User: The target is a cupin from Helicobacter.

Target sequence: MENFKSFPNAKTPSYFALKDFFEITQKHKEFLKNEGDANGETVRFCFHKSPNDSLHVMLIYHPYKKQIPEQIFLYTDSYYLVLNGKMSLINLKTKERVILDQKNSFLGKVERNIPYQMEILSESILFMEIRERNVQEKI

Starting minibinder: MVELLGKMPNLKIYRVKYDDYTLYIVIKNLGDGKYNVILFRVKENGDISFLPANGFDADDFKNKFSEHLKDLLESDVSEFLELIAELLKQ

A model of the two together, with the target as the first chain:
Amino acid sequence: MENFKSFPNAKTPSYFALKDFFEITQKHKEFLKNEGDANGETVRFCFHKSPNDSLHVMLIYHPYKKQIPEQIFLYTDSYYLVLNGKMSLINLKTKERVILDQKNSFLGKVERNIPYQMEILSESILFMEIRERNVQEKI
Amino acid sequence: MVELLGKMPNLKIYRVKYDDYTLYIVIKNLGDGKYNVILFRVKENGDISFLPANGFDADDFKNKFSEHLKDLLESDVSEFLELIAELLKQ
């Protein structure tokens, strides 16, 4: 896909930016949908050039309703923005639930070291994820 | 109006609502006057335009990306350049 290359060892099919400056077009969104639908799995464009970059920003397509297994990131907060579709984020420590959809412009936040669970509530979803590389910073 | 949506050490995420779209501004302070700045514009119809600028200082951002900012903002960039300069100082 234009301006992106695959990272062969990623657990989720992931495509990383080739440049420091680029545009996301309708073709990119169509690619995510088509690949995700064909394989029945999550696909993402990473706007960072490699997993070693300090800032991780991803455009993610998920092709079906699903409760995603529990996640925890020890060293970074995670931010979510739904562009199309609907999800919930469930804080497994407090049991609080936040609903995110494209109408709210709401940026969901999960604090570091908090176990949480994402549930895809729509037939498919397109969303952004923003975080730092999940490594302990040197003081 | 600029709204701070998120904050981590050296990373801030802002939202600015305009009439026809919402602009998200992600700023990562790399130190030594360098930043990663990611802008993305989301229209109500789901169209996304995206401008990543990785490893640039404030002068680079202003001087090298003004044409792309005009395209991204679909409007006058001077007020935005003042905004981004102020946000980078924080």
């Amino acid at each position: 896909m234009e301006n992106f290359k695959s990272f062969p060892n990623a657990k989720t099919p992931s495509y990383f930016a080739l440049k420091d400056f680029f545009e996301i077009t309708q073709k990119h969104k169509e690619f995510l949908k088509n690949e995700g639908d064909a394989n029945g799995e999550t696909v993402r464009f990473c706007f960072h050039k490699s997993p070693n970059d300090s800032l991780h920003v991803m455009l993610i397509y998920h092709p079906y309703k699903k409760q995603i297994p529990e996640q925890i990131f020890l060293y970074t907060d995670s931010y979510y923005l739904v562009l199309n579709g609907k999800m919930s984020l469930i804080n497994l420590k407090t049991k609080e639930r936040v609903i995110l959809d494209q109408k709210n412009s709401f940026l969901g936040k999960v604090e570091r070291n908090i176990p949480y669970q994402m549930e895809i509530l729509s037939e498919s979803i397109l969303f952004m994820e923003i975080r730092e590389r999940n490594v302990q910073e040197k003081i | 109006m600029v709204e701070l949506l998120g904050k981590m050490p050296n990373l801030k995420i802002y939202r600015v609502k305009y009439d026809d779209y919402t602009l998200y501004i992600v700023i990562k302070n790399l130190g030594d006057g360098k930043y990663n700045v990611i802008l993305f514009r989301v229209k109500e119809n789901g169209d996304i335009s995206f401008l990543p600028a990785n490893g640039f200082d404030a002068d680079d951002f202003k001087n090298k990306f003004s044409e792309h900012l005009k395209d991204l903002l679909e409007s006058d960039v001077s007020e935005f350049l003042e905004l981004i300069a102020e946000l980078l100082k924080q």

Reply: All structures and binding effects discussed here are computed predictions, not experimental findings.

User: What do G6→D and L11→I do to the binder?

Reply: The pair is predicted to be very damaging. G6 originally grazes target Y79, while L11 rests against target L55 and E132. The mutant cannot be placed reliably on the target, so contacts cannot explain the loss or single out either substitution.

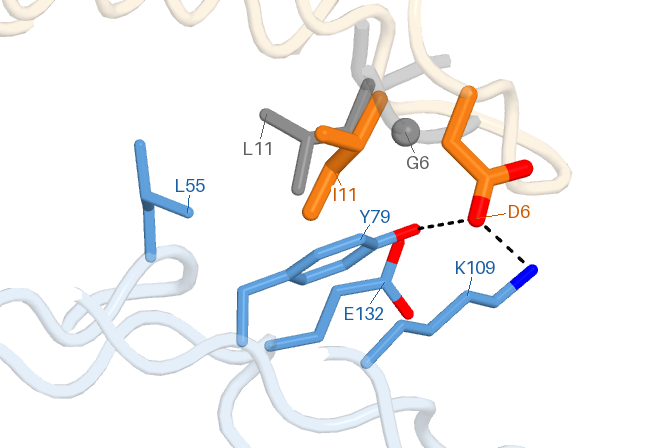
L11→I and G6→D near target L55, Y79 and E132, with old side chains gray, new ones orange and target residues blue. Here and below, any dashes link polar atoms that lie close in one sampled model; the discussion ignores those that don't recur across predictions.

User: What about P9→R with N36→Y?

Reply: This mutant ranks about the same. Unlike proline, the loop arginine forms salt bridges with target E132 and E137 and a hydrogen bond to the Y75 backbone, but repulsion from target R112 may offset them. Binder position 36 loses its faint contact with target S54 and L55.

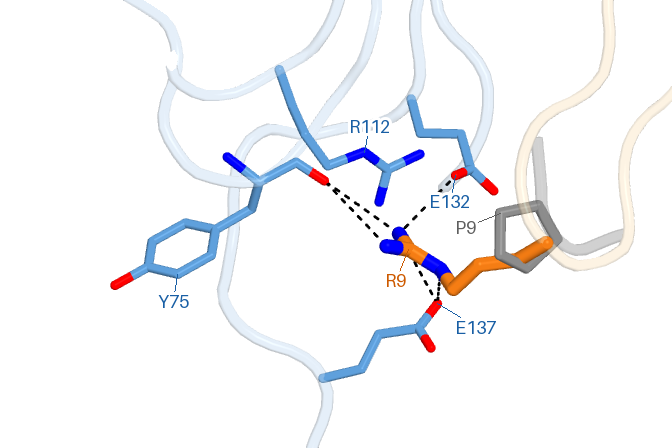
P9→R among target Y75, R112, E132 and E137.

User: And V26→I with L30→V, in strand 3?

Reply: They are predicted to be tolerated. Position 26 keeps target I130 but loses L55, and position 30 gives up a marginal contact with target S54.

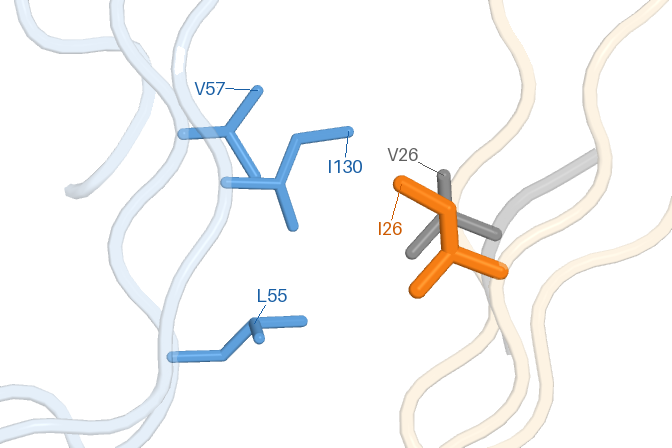
V26→I beside target L55, V57 and I130.

User: How do P9→E and I13→L fare?

Reply: Predicted affinity is far lower. In the parent sequence, I13 in strand 2 nestles against target Y79, L107 and I130, while P9 skims target R112 and E132. With no trustworthy model of the mutant complex, the cause remains open.

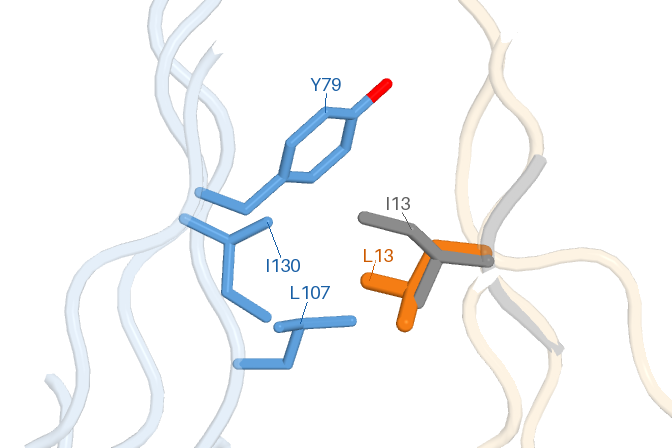
I13→L near target Y79, L107 and I130.

User: What happens with M8→N?

Reply: It is predicted to be harmless. Methionine in strand 1 lies against target D77, Y79 and E132, which the shorter asparagine hardly reaches, suggesting that this packing contributes little.

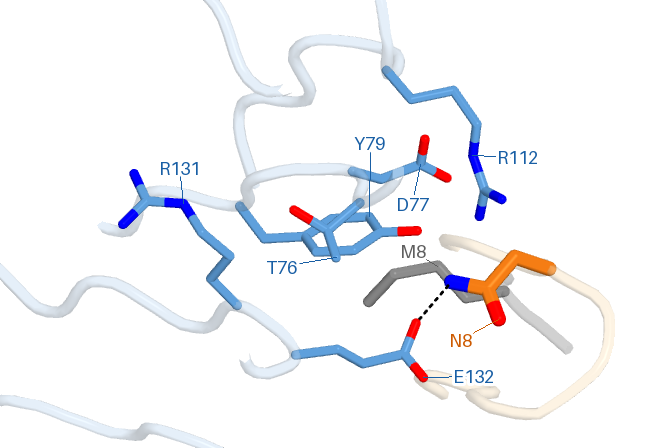
M8→N with target D77, Y79, R112 and E132.

User: And V26→I alone?

Reply: Predicted affinity is essentially unchanged. Isoleucine again keeps target I130 and loses L55, so either branched hydrophobic side chain seems to serve.

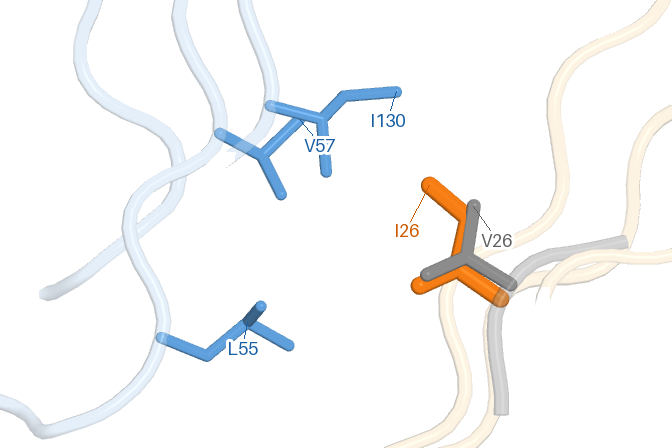
V26→I facing target L55, V57 and I130.

User: What does L5→W do?

Reply: It ranks level with the parent sequence. Leucine in strand 1 meets only target L107, while tryptophan also covers L81, S105 and F106. The broader contact brings no evident benefit, and the starting design remains the parent sequence.

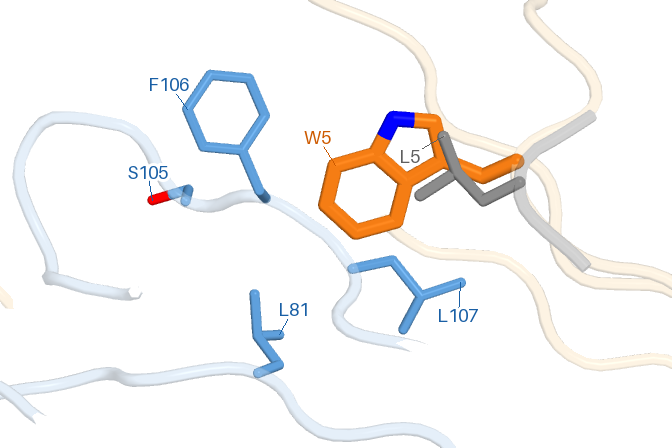
L5→W against target L81, S105, F106 and L107.

User: How about K28→E with L51→E?

Reply: Together they are predicted to be very harmful. Binder K28 originally forms a salt bridge with target E132, and L51 leans on target F21. Glutamate could repel the former and suit the latter poorly, but no dependable bound structure supports either explanation.

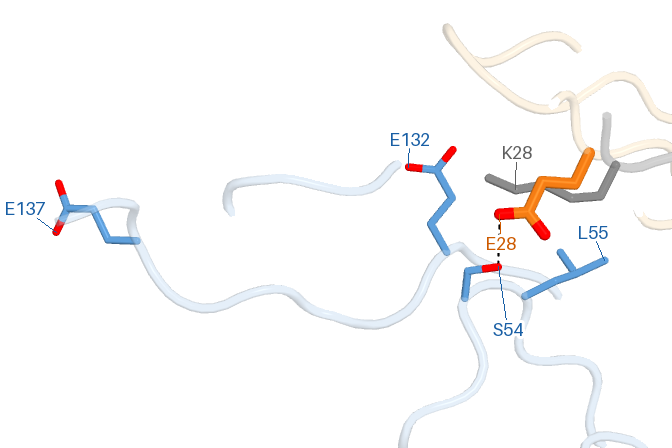
K28→E near target S54, L55, E132 and E137.

User: What comes of L11→S with P52→T?

Reply: This mutant ranks higher and becomes the parent sequence. In strand 2, serine gives up leucine's contact with target L55 but hydrogen-bonds to E132. In strand 5, threonine trades proline's contact with target F22 for a backbone-to-backbone hydrogen bond with D20, plausibly using the amide hydrogen that proline lacks. Either substitution, or both, could supply the gain.

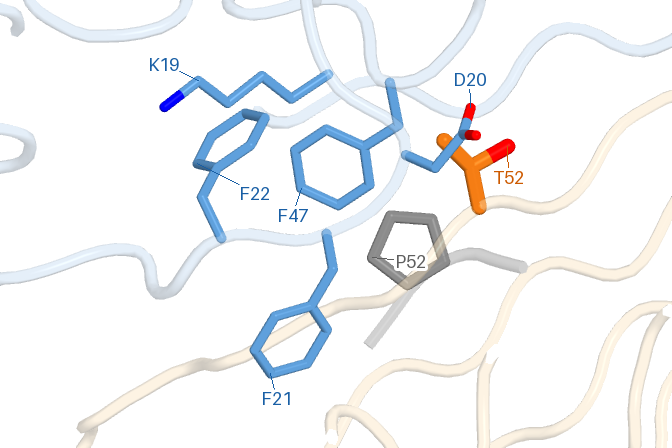
P52→T alongside target D20, F21, F22 and F47.

User: And D47→N?

Reply: Predicted affinity is much higher, and the substitution is carried forward. This strand 5 residue exchanges a salt bridge with target K29 for a hydrogen bond to target E23. Removing a negative charge near E23 may outweigh the lost bridge. Elsewhere, binder N36 gains a hydrogen bond to target S54.

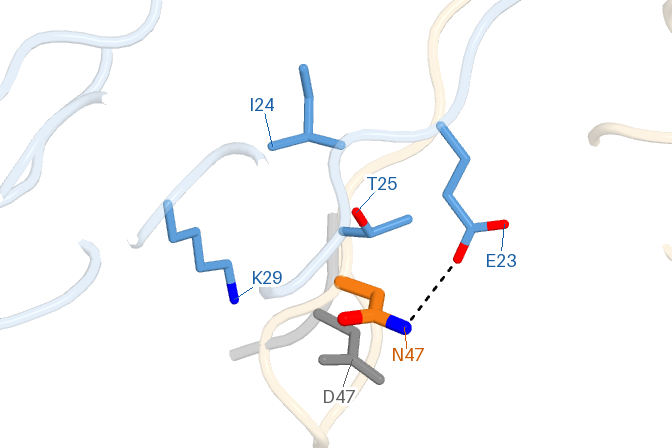
D47→N with target E23 and K29.

User: What about K28→Q with N45→Y?

Reply: The combination is predicted to be harmful. Glutamine in strand 3 hydrogen-bonds to target S54 and keeps L55, but loses lysine's contact with E132. Loop position 45 goes from brushing target K29 to bonding with it through the binder backbone. Binder I13 and V26 both lose target I130, which may contribute, though neither substitution is isolated.

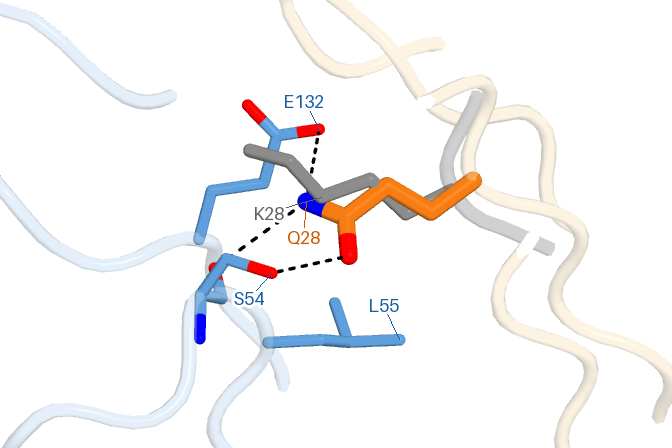
K28→Q beside target S54, L55 and E132.

User: How do I48→Y and L51→V compare?

Reply: The mutant ranks far lower. Binder I48 pairs its backbone with target I24 and fits against F47 and L59. Tyrosine keeps L59 but otherwise meets target K29, L83 and L126, and the binder shifts position. Valine at 51 retains target F21 but loses D20. Disrupted pairing along strand 5 is a plausible cause.

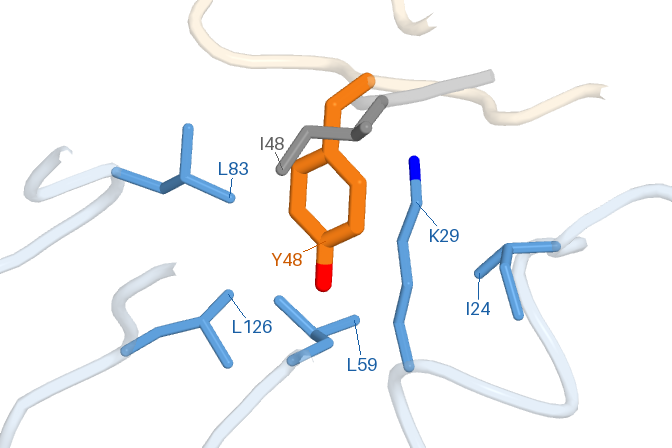
I48→Y near target I24, K29, L59, L83 and L126, with the old binder overlaid on the new pose.

User: What does K28→H do?

Reply: Predicted affinity is lower. Histidine keeps lysine's neighbors, target S54, L55 and E132, and adds a hydrogen bond to S54, while binder N36 loses its own. Lysine's positive charge may matter near E132, an inference that also fits the glutamate and glutamine mutants.

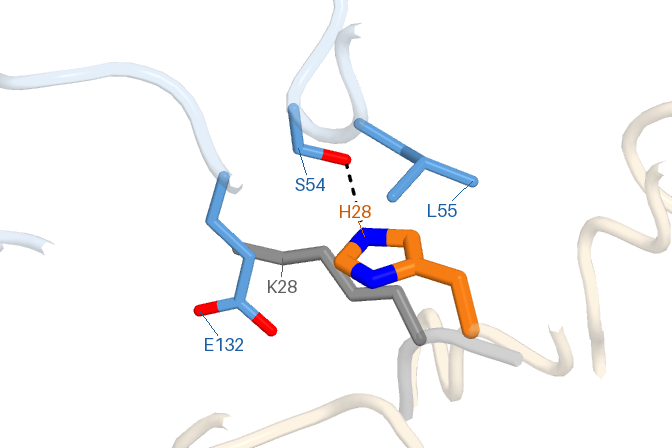
K28→H among target S54, L55 and E132.

User: And L51→Y?

Reply: It is predicted to be damaging. Tyrosine stays on target F21 but loses leucine's contact with D20, and binder I38 parts from target F47 and H48. The bulkier ring may alter how the sheet sits.

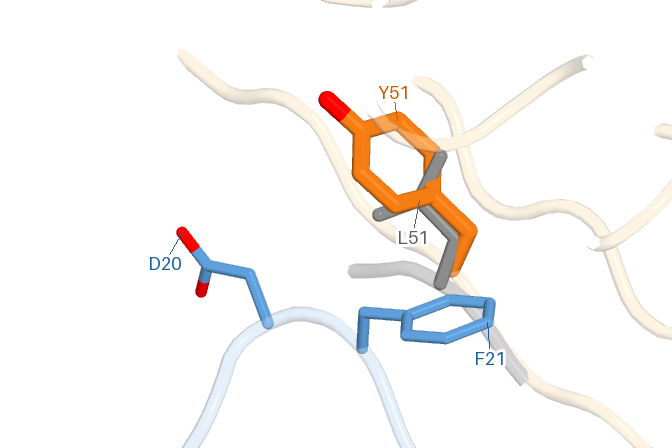
L51→Y next to target D20 and F21.

User: What happens with F40→L?

Reply: It ranks lower. Phenylalanine in strand 4 spans target F47, V57, M128 and I130, whereas leucine reaches only F47 and M128. The smaller side chain probably underfills this hydrophobic patch.

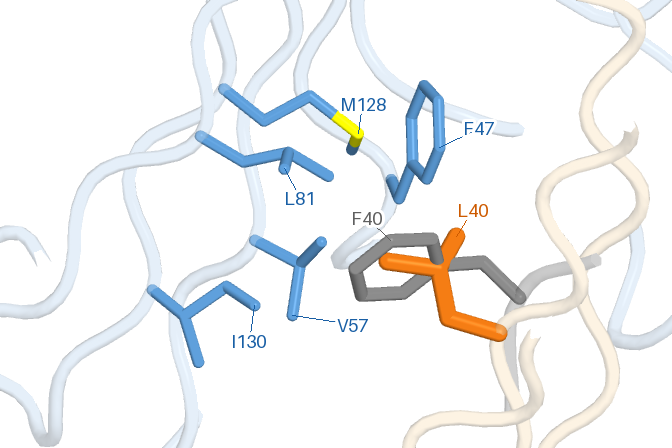
F40→L facing target F47, V57, M128 and I130.

User: How about S49→A with F50→Y?

Reply: The pair is predicted to be advantageous and joins the parent sequence. Alanine touches target F21 and E23 just as serine does. Tyrosine keeps target A17, F22 and F47, trades F4 and I24 for F21, and hydrogen-bonds to target N3 and the K19 backbone. Its hydroxyl may explain the gain, although the substitutions are not separated. Binder R41 also gains a salt bridge to target E23 as binder N47 loses its bond there.

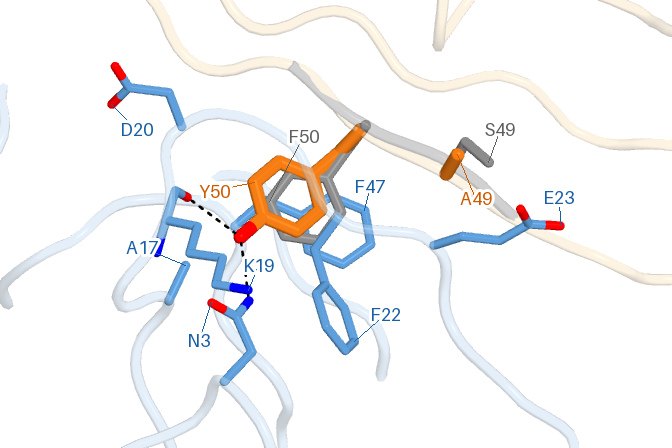
F50→Y and S49→A with target N3, K19, F22, E23 and F47.

User: What do P9→K and Y50→F do?

Reply: Predicted affinity is lower. Lysine loses proline's contacts with target T76 and R112 and only grazes E132. Phenylalanine keeps the backbone pairing with target F22 but forfeits the hydrogen bonds to N3 and K19. That fits a useful role for the hydroxyl, though P9→K may share responsibility.

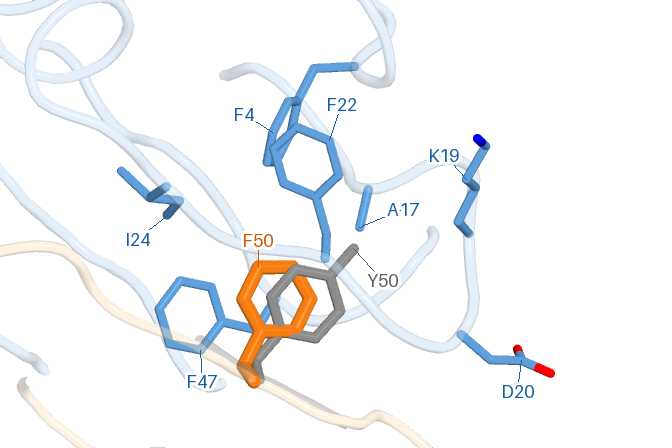
Y50→F among target F4, A17, K19, F22, I24 and F47.

User: Which design ranks highest overall?

Reply: The one carrying L11→S, D47→N, S49→A, F50→Y and P52→T ranks far above the start, with a confidently predicted interface.

Its sequence: MVELLGKMPNSKIYRVKYDDYTLYIVIKNLGDGKYNVILFRVKENGNIAYLTANGFDADDFKNKFSEHLKDLLESDVSEFLELIAELLKQ

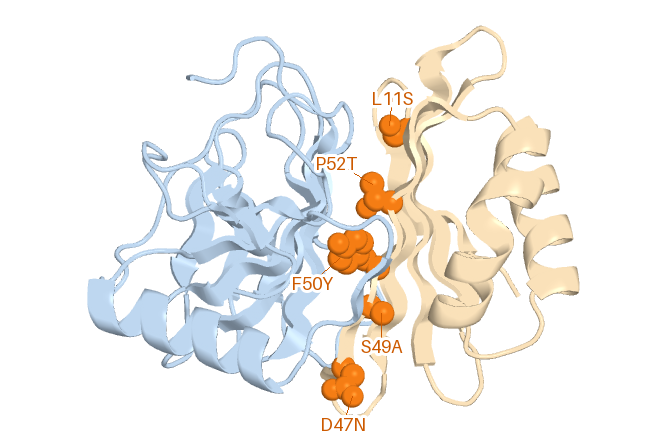
The whole final complex, with the target pale blue, the binder pale orange and side chains that differ from the start as orange spheres.

User: What does this target want from a binder?

Reply: The predictions favor a sheet with a hydrophobic face, where binder I13, V26, I38 and F40 cover target F47, L55, V57, Y79, L107, M128 and I130. Position 40 does better with an aromatic ring than with leucine, while 26 accepts valine or isoleucine.

Along strand 5, they favor backbone pairing of binder I48, Y50 and T52 with target I24, F22 and D20, accompanied by neutral asparagine at 47, a hydroxyl-bearing ring at 50 and leucine at 51. Near target E132, the preferred combination is a small hydrogen-bonding residue at binder position 11 and lysine at 28.

They argue against aspartate at 47, histidine at 28 and tyrosine at 51. G6→D, L11→I, P9→E, I13→L, K28→E, L51→E, I48→Y and L51→V also warrant caution, although their large predicted losses arise only in pairs. Extra contacts alone, as with tryptophan at 5, need not raise predicted affinity.